The starting design is a nanobody that sits with its CDR1 and CDR3 loops against the strands of its target, a bacterial toxin.

Starting design: EVQLVESGGGLVKPGGSLRLSCAASGFTSRPRTMAWFRQAPGKEREFVSKIDINGNTYYADSVKGRFTISRDNAKNSLYLQMNSLRAEDTAVYYCARLAILLGELLKIWGQGTLVTVSS

Target: MDIHHTARRHGIDDETILHAINHALTVIDLEPDADPPKVLAIGPDHAGNLLEIVWLELAEGAELVIHAMPLRQVFYDLLGPPREDTL

Folding the sequences together gives this model.
């Protein structure tokens, strides 16, 4: 997995990004039908603070992380049972 | 493109068991968060169960202790073991994955598999 410089703009270092991906709680598609596919993960840093991380799925299973920052409120509904009113 | 196909539904007596399967295809890297929902005739679709990437499981109160969700990441498959089935479990069961479109949370569904619990 490679990390693009845009993923570092919020001050999350590469080791912390990889830790959060490897301990992800939720992995979903961002922008269905995007080309290349975009994947959103929510996972903890070493202190347990939740991060949102986005990577591209490239050819031959290659992965390029393009976004990492503290989890924004809009995504909190992804952490537990889906609410019935979201479906 | 990711596709979800449910199977394993059927007719079963109260107290019986069924095992539902959901085959997911088209993922190119990591497994996705997936869930089971169901829709009984004349009712809104409701959450049944979810499993996260780390294997933590979540269940609707109505199915706790009777249903067990599991996954096989090597086969990209999601399972629902349904035991002690009741008439109120009669529904079309849907495998679902989550997506974000235009900042909105969406659920993307398979075709569904019918479970009928009747004497």
């Amino acid at each position: 997995m490679d990390i693009h410089h845009t993923a570092r703009r919020h001050g999350i270092d590469d080791e912390t990004i990889l830790h959060a991906i490897n301990h992800a709680l939720t992995v979903i598609d961002l922008e269905p039908d995007a080309d290349p596919p975009k994947v959103l993960a929510i996972g903890p840093d070493h202190a347990g603070n939740l991060l949102e991380i986005v990577w591209l799925e490239l050819a031959e299973g290659a992965e390029l992380v393009i976004h990492a920052m503290p989890l924004r409120q809009v995504f909190y509904d992804l952490l537990g049972p889906p609410r019935e009113d979201t479906l | 493109e990711v596709q979800l196909v449910e199977s394993g539904g059927g007719l079963v007596k109260p107290g019986g068991s069924l095992r539902l399967s959901c085959a997911a295809s088209g993922f190119t890297s990591r497994p996705r968060t997936m869930a089971w929902f169901r829709q009984a005739p004349g009712k809104e679709r409701e959450f049944v169960s979810k499993i996260d990437i780390n294997g933590n499981t979540y269940y609707a109160d109505s199915v706790k202790g009777r249903f067990t969700i599991s996954r096989d990441n090597a086969k990209n498959s999601l399972y629902l073991q349904m035991n002690s089935l009741r008439a109120e479990d009669t529904a079309v069961y849907y495998c679902a994955r989550l997506a974000i479109l235009l900042g909105e949370l969406l659920k993307i569904w398979g075709q569904g598999t019918l479970v009928t619990v009747s004497s």

Numbering runs sequentially along each chain and follows no antibody scheme. CDR1 faces the target's Val27, Trp55, Glu57 and Glu63, while CDR3 runs along target residues Ile28 to Pro32 and reaches a nearby helix. CDR2 and part of the framework meet the target's C-terminal tail. All structures and outcomes here are computed, with each effect judged by comparing modelled complexes rather than by measurement.

Q: Could you tell me whether the D52T substitution in CDR2 tends to improve or spoil predicted binding?

A: It tends to improve it, so this variant becomes the running best. Both aspartate and threonine only graze the target's Leu25, and a few contacts disappear elsewhere, so the contacts do not explain the gain. Shedding a negative charge may suit this acidic target.

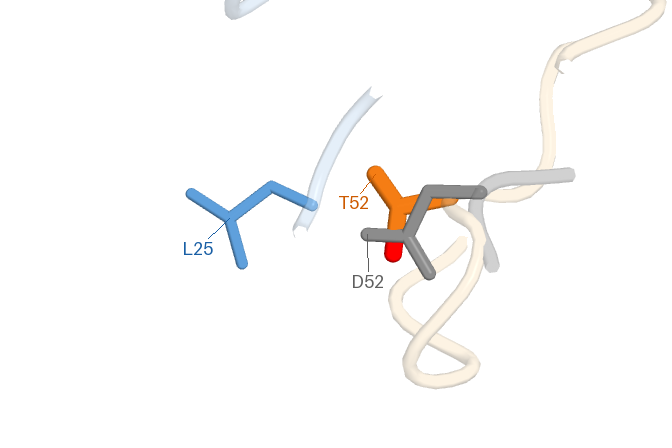
D52T beside the target's Leu25, with the old side chain in gray, the new one in orange and target residues in blue. Throughout, dashed lines are the polar contacts of just the one model drawn; the text counts only contacts that most of the models share.

Q: True or false: relative to the running best, S29M in CDR1 would favor binding.

A: False; it is predicted to disfavor binding. Serine hydrogen-bonds to the target's Trp55, Glu57 and Glu63, and its backbone also bonds to Glu57. Methionine rests against the target's Glu57 and Gly61 but makes none of those bonds. This polar spot seems to need a small hydroxyl group.

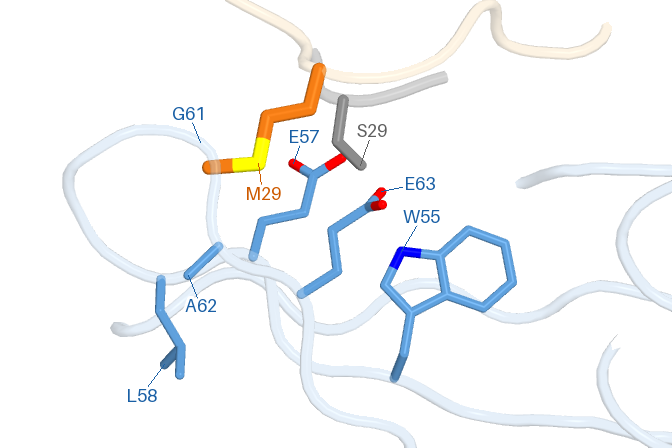
S29M among the target's Trp55, Glu57, Gly61 and Glu63.

Q: What do you predict for complex formation with A99V in CDR3?

A: It is predicted to be strongly disfavored. Alanine fits against the target's Asp29 and Pro32, whereas the valine variant cannot be placed reliably on the target. There may be no room for a branched side chain.

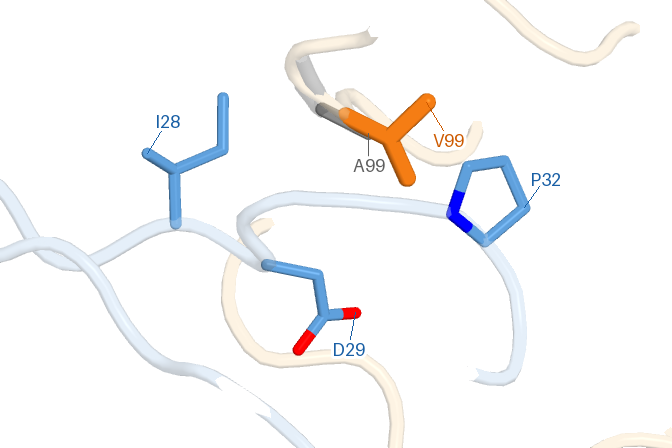
A99V beside the target's Ile28, Asp29 and Pro32.

Q: Is K107L in CDR3 tolerated without loss of affinity?

A: No, predicted affinity falls. Lysine has no persistent target contact in the running best, and leucine only brushes the target's Thr86, so direct contacts explain little. A positive charge may be useful near the acidic tail even at a distance.

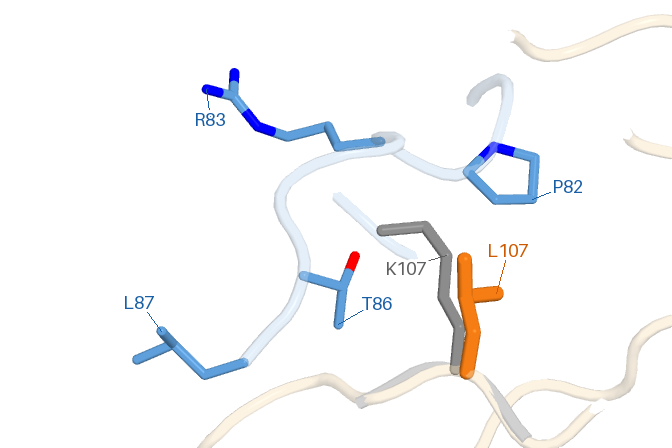
K107L near the target's Thr86 and Leu87.

Q: Does R32M in CDR1 compromise binding?

A: Yes, predicted binding is severely compromised. Arginine lies against the target's Val27, Ile28 and Val39 and forms salt bridges with its Asp29 and Glu57. With methionine, no trustworthy arrangement of the complex emerges. Methionine can mimic arginine's nonpolar stem, so the charged tip is probably what is missed.

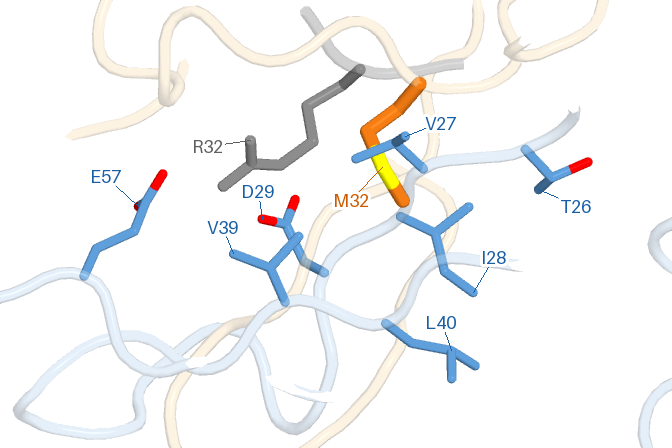
R32M, with the variant laid onto the earlier design's pose, near the target's Val27, Asp29, Val39 and Glu57.

Q: Would you say T33P in CDR1 tends to improve or spoil binding?

A: It improves predicted binding and joins D52T in the running best. Threonine hydrogen-bonds to the backbone of the target's Val27 through both its backbone and its side chain. Proline gives up those bonds and lightly touches the target's Thr26, Val27 and Leu87.

Elsewhere, binder Lys50 gains contact with target Glu84 and binder Ile53 with target Ala24, although binder Glu1 approaches the like-charged target Asp33. Proline's ring restricts the backbone and may hold the loop in a shape worth more than the lost bonds.

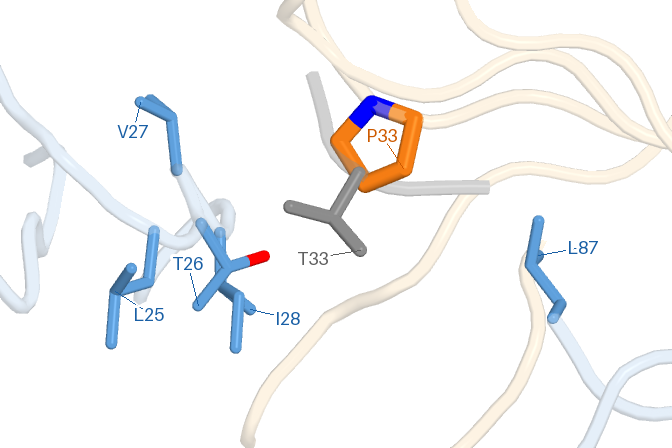
T33P beside the target's Thr26, Val27 and Leu87.

Q: True or false: T28K in CDR1 would favor binding over the running best.

A: False; modelled binding weakens. Either side chain only skims the target's Glu57, and lysine forms no salt bridge with it. Next door, binder Ser29 loses its hydrogen bond to target Trp55 and its packing against Glu57, which may account for the cost.

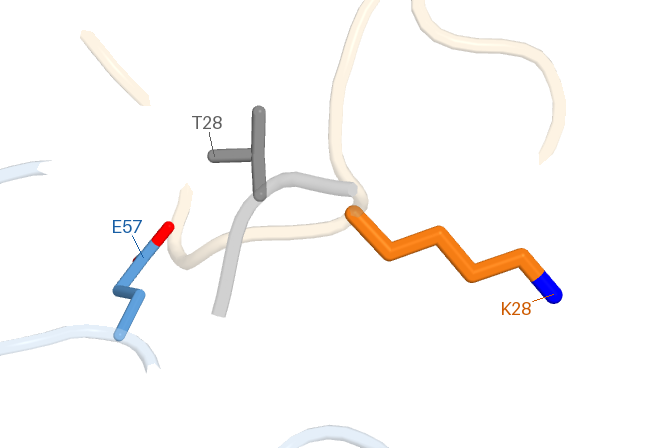
T28K near the target's Glu57.

Q: How would R97Y in CDR3 affect complex formation?

A: Complex formation is predicted to be much less favorable. Arginine forms a salt bridge with the target's Asp29, while tyrosine merely lies against it. Binder Lys50 gains contact with target Leu87, and binder Phe27 leaves target Gly61. A neutral ring appears to be a poor replacement for the charge pair.

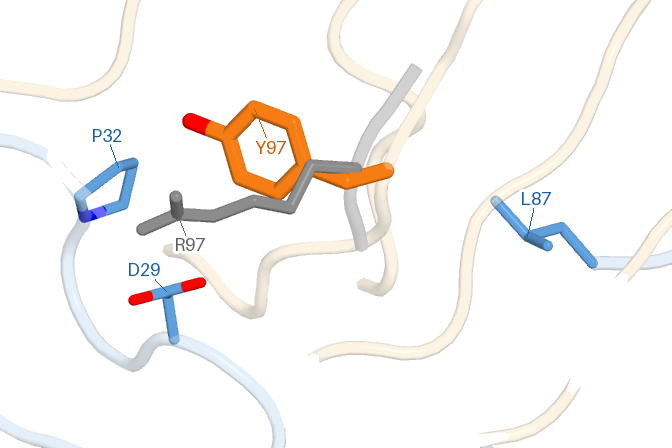
R97Y with the target's Asp29, Pro32 and Leu87.

Q: Is R30P in CDR1 tolerated without loss of affinity?

A: No, predicted affinity drops sharply. Arginine contacts the target's Ile21 and Trp55 and forms a salt bridge with its Glu63. Proline touches the target's Val27 and Trp55 but has no charge, and binder Ser29 loses its hydrogen bond to Trp55 and its backbone bond to target Glu57. The substitution probably costs both the charge pair and the fit of its neighbor.

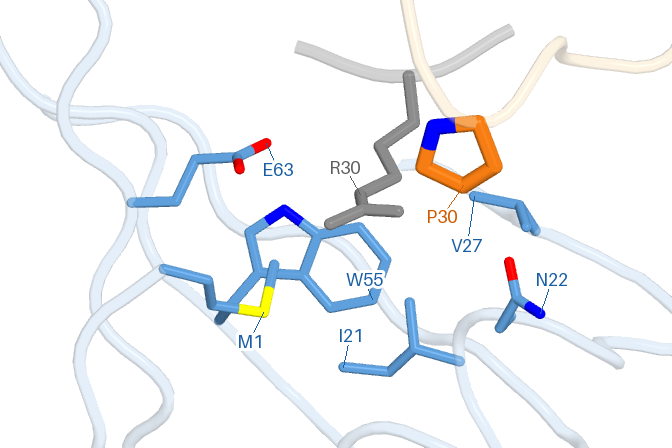
R30P among the target's Ile21, Val27, Trp55 and Glu63.

Q: Tell me, does L101R in CDR3 compromise binding?

A: It doesn't; it strengthens predicted binding and is carried into the running best. Arginine keeps leucine's contact with the target's Pro32 and adds a salt bridge to the adjacent Asp33. The likely benefit is a new charge pair gained without giving up the packing.

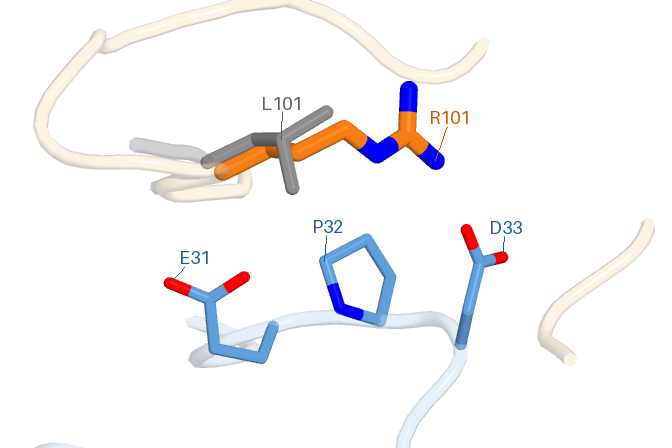
L101R beside the target's Glu31, Pro32 and Asp33.

Q: Could you say whether K107Y in CDR3 tends to improve or spoil binding?

A: It is predicted to spoil it badly. By this step lysine lightly touches the target's Thr86 and Leu87, while tyrosine finds no lasting partner. The binder's Ala35, Phe47 and Lys50 also lose contacts along the target's tail. Both leucine and tyrosine do worse than lysine here, consistent with a role for its charge.

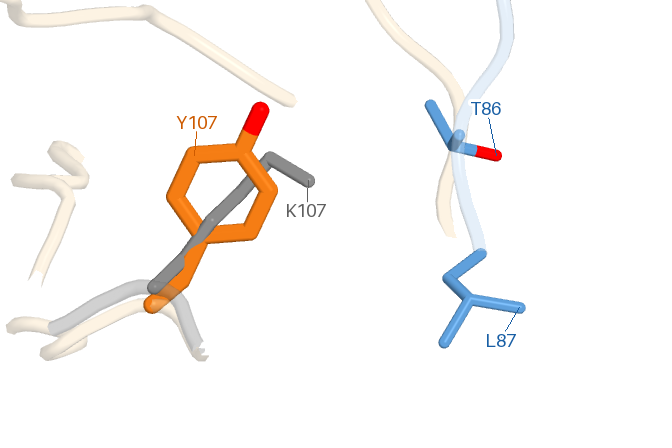
K107Y near the target's Thr86 and Leu87.

Q: True or false: relative to the running best, R30Y in CDR1 would favor binding.

A: False; binding is expected to weaken. Tyrosine keeps arginine's contact with the target's Trp55 and also lies against its Met1, Ile21 and Glu63. As with proline, however, the salt bridge to Glu63 goes, and binder Ser29 loses the same hydrogen bonds. Broader packing apparently cannot make up for these polar interactions.

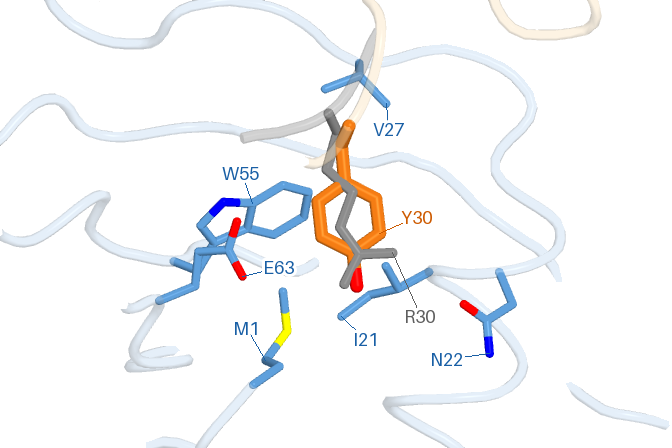
R30Y among the target's Met1, Ile21, Trp55 and Glu63.

Q: What is your prediction for complex formation with Y58F in CDR2?

A: It is predicted to be essentially unaffected, and the running best keeps tyrosine. Either ring rests against the target's Glu84, which suggests that the hydroxyl contributes little.

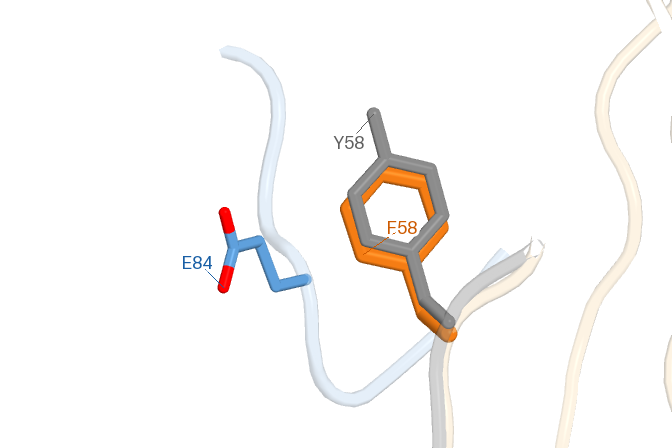
Y58F beside the target's Glu84.

Q: Can CDR3 take R101F without loss of affinity?

A: No, computed affinity declines. Phenylalanine contacts the target's Glu31 and Pro32 but cannot form arginine's salt bridge with Asp33. Arginine thus outranks both hydrophobic residues seen here, leucine and phenylalanine, which points to charge as its advantage.

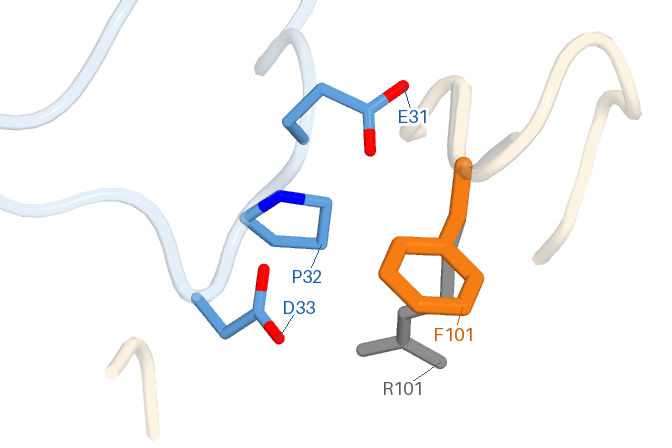
R101F beside the target's Glu31, Pro32 and Asp33.

Q: Does L105P in CDR3 compromise binding?

A: Yes, modelled binding is compromised. Leucine reaches both Leu78 and Leu79 on the target's helix, while proline reaches only Leu78. The contacts of binder Phe47 and Lys50 with the tail also change. A longer hydrophobic side chain probably covers this patch better, and proline may also constrain the loop unhelpfully.

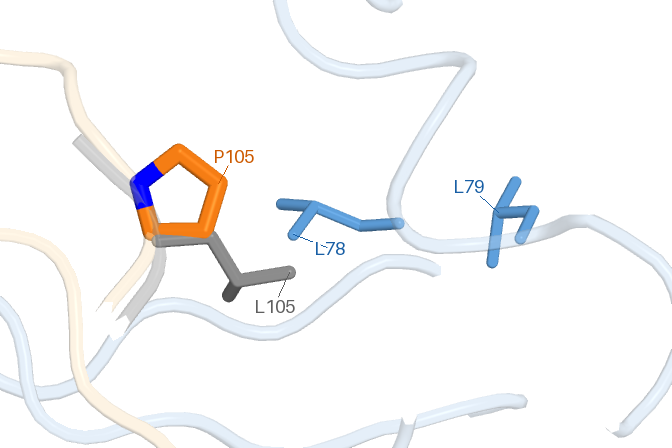
L105P beside the target's Leu78 and Leu79.

Q: Please tell me whether A35S in CDR1 tends to improve or spoil binding.

A: It tends to spoil predicted binding. Alanine's methyl group meets the target's Leu87, whereas serine holds no consistent contact. Along the tail, binder Lys50 gains a hydrogen bond to target Thr86, and binder Phe47 trades target Asp85 and Thr86 for Glu84. A polar hydroxyl is plausibly a poorer neighbor for leucine.

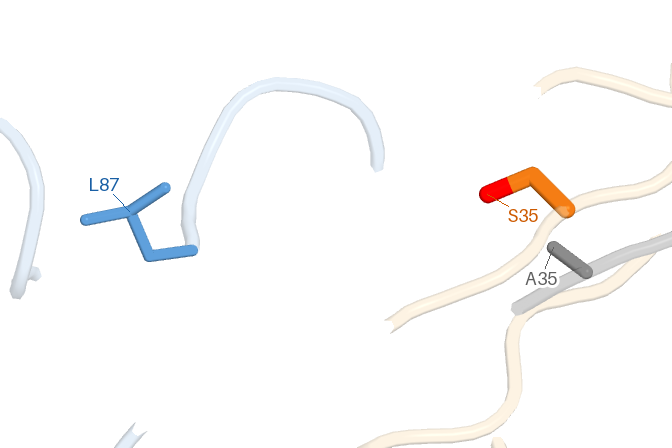
A35S near the target's Leu87.

Q: Tell me if M34I in CDR1 compromises binding.

A: Yes, predicted binding suffers greatly. Methionine only just reaches the target's Leu87, and isoleucine makes no regular contact, a difference too small to explain the result. Binder Pro33 gains packing against target Val27, but binder Phe47 and Leu105 lose target Thr86 and Leu79, respectively. Isoleucine's branching may disturb the nanobody's own core and the loops it supports.

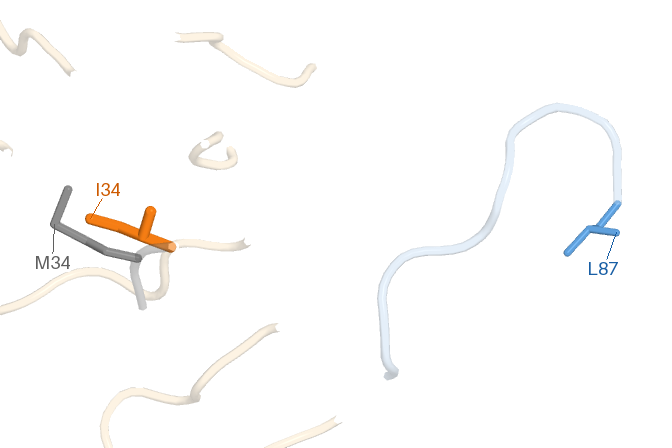
M34I near the target's Leu87.

The best design in the series carries D52T, T33P and L101R. It ranks far above the start in predicted binding, and its interface is modelled with confidence.

Final design: EVQLVESGGGLVKPGGSLRLSCAASGFTSRPRPMAWFRQAPGKEREFVSKITINGNTYYADSVKGRFTISRDNAKNSLYLQMNSLRAEDTAVYYCARLAIRLGELLKIWGQGTLVTVSS

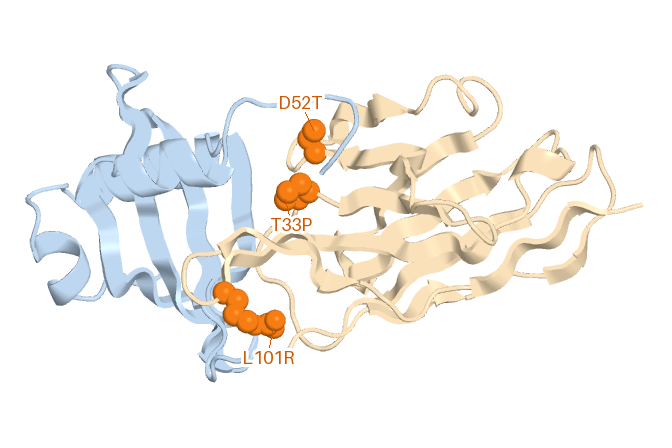
The whole final complex, with the target in pale blue, the binder in pale orange and the side chains changed by D52T, T33P and L101R as orange spheres.

For this target, the predictions favor positive charges placed where they can pair with its acidic residues. Binder Arg30 pairs with target Glu63, Arg32 with target Asp29 and Glu57, Arg97 with target Asp29, and Arg101 with target Asp33. In the binder, lysine is also preferred at 107 and threonine over aspartate at 52. Charge alone is not enough, since a lysine at 28 finds no salt bridge and ranks lower.

Around these charges, the predictions favor small binder residues where the fit is close: Ser29 for its hydrogen bonds, and Ala35 and Ala99 for nonpolar contact. They favor hydrophobic Leu105 against the target's helix, and Pro33 and Met34, probably for the shape they give the binder. Binder Ile100 pairs its backbone with target Asp29 and Glu31 and lies among hydrophobic side chains, though no substitution tests it. Binder position 58 accepts either tyrosine or phenylalanine.

The changes to avoid, on these predictions, are trading a salt bridge for neutral packing, enlarging the small residues, introducing branching at binder position 34, and placing proline at 30 or 105, where the existing side chain has contacts that proline cannot supply.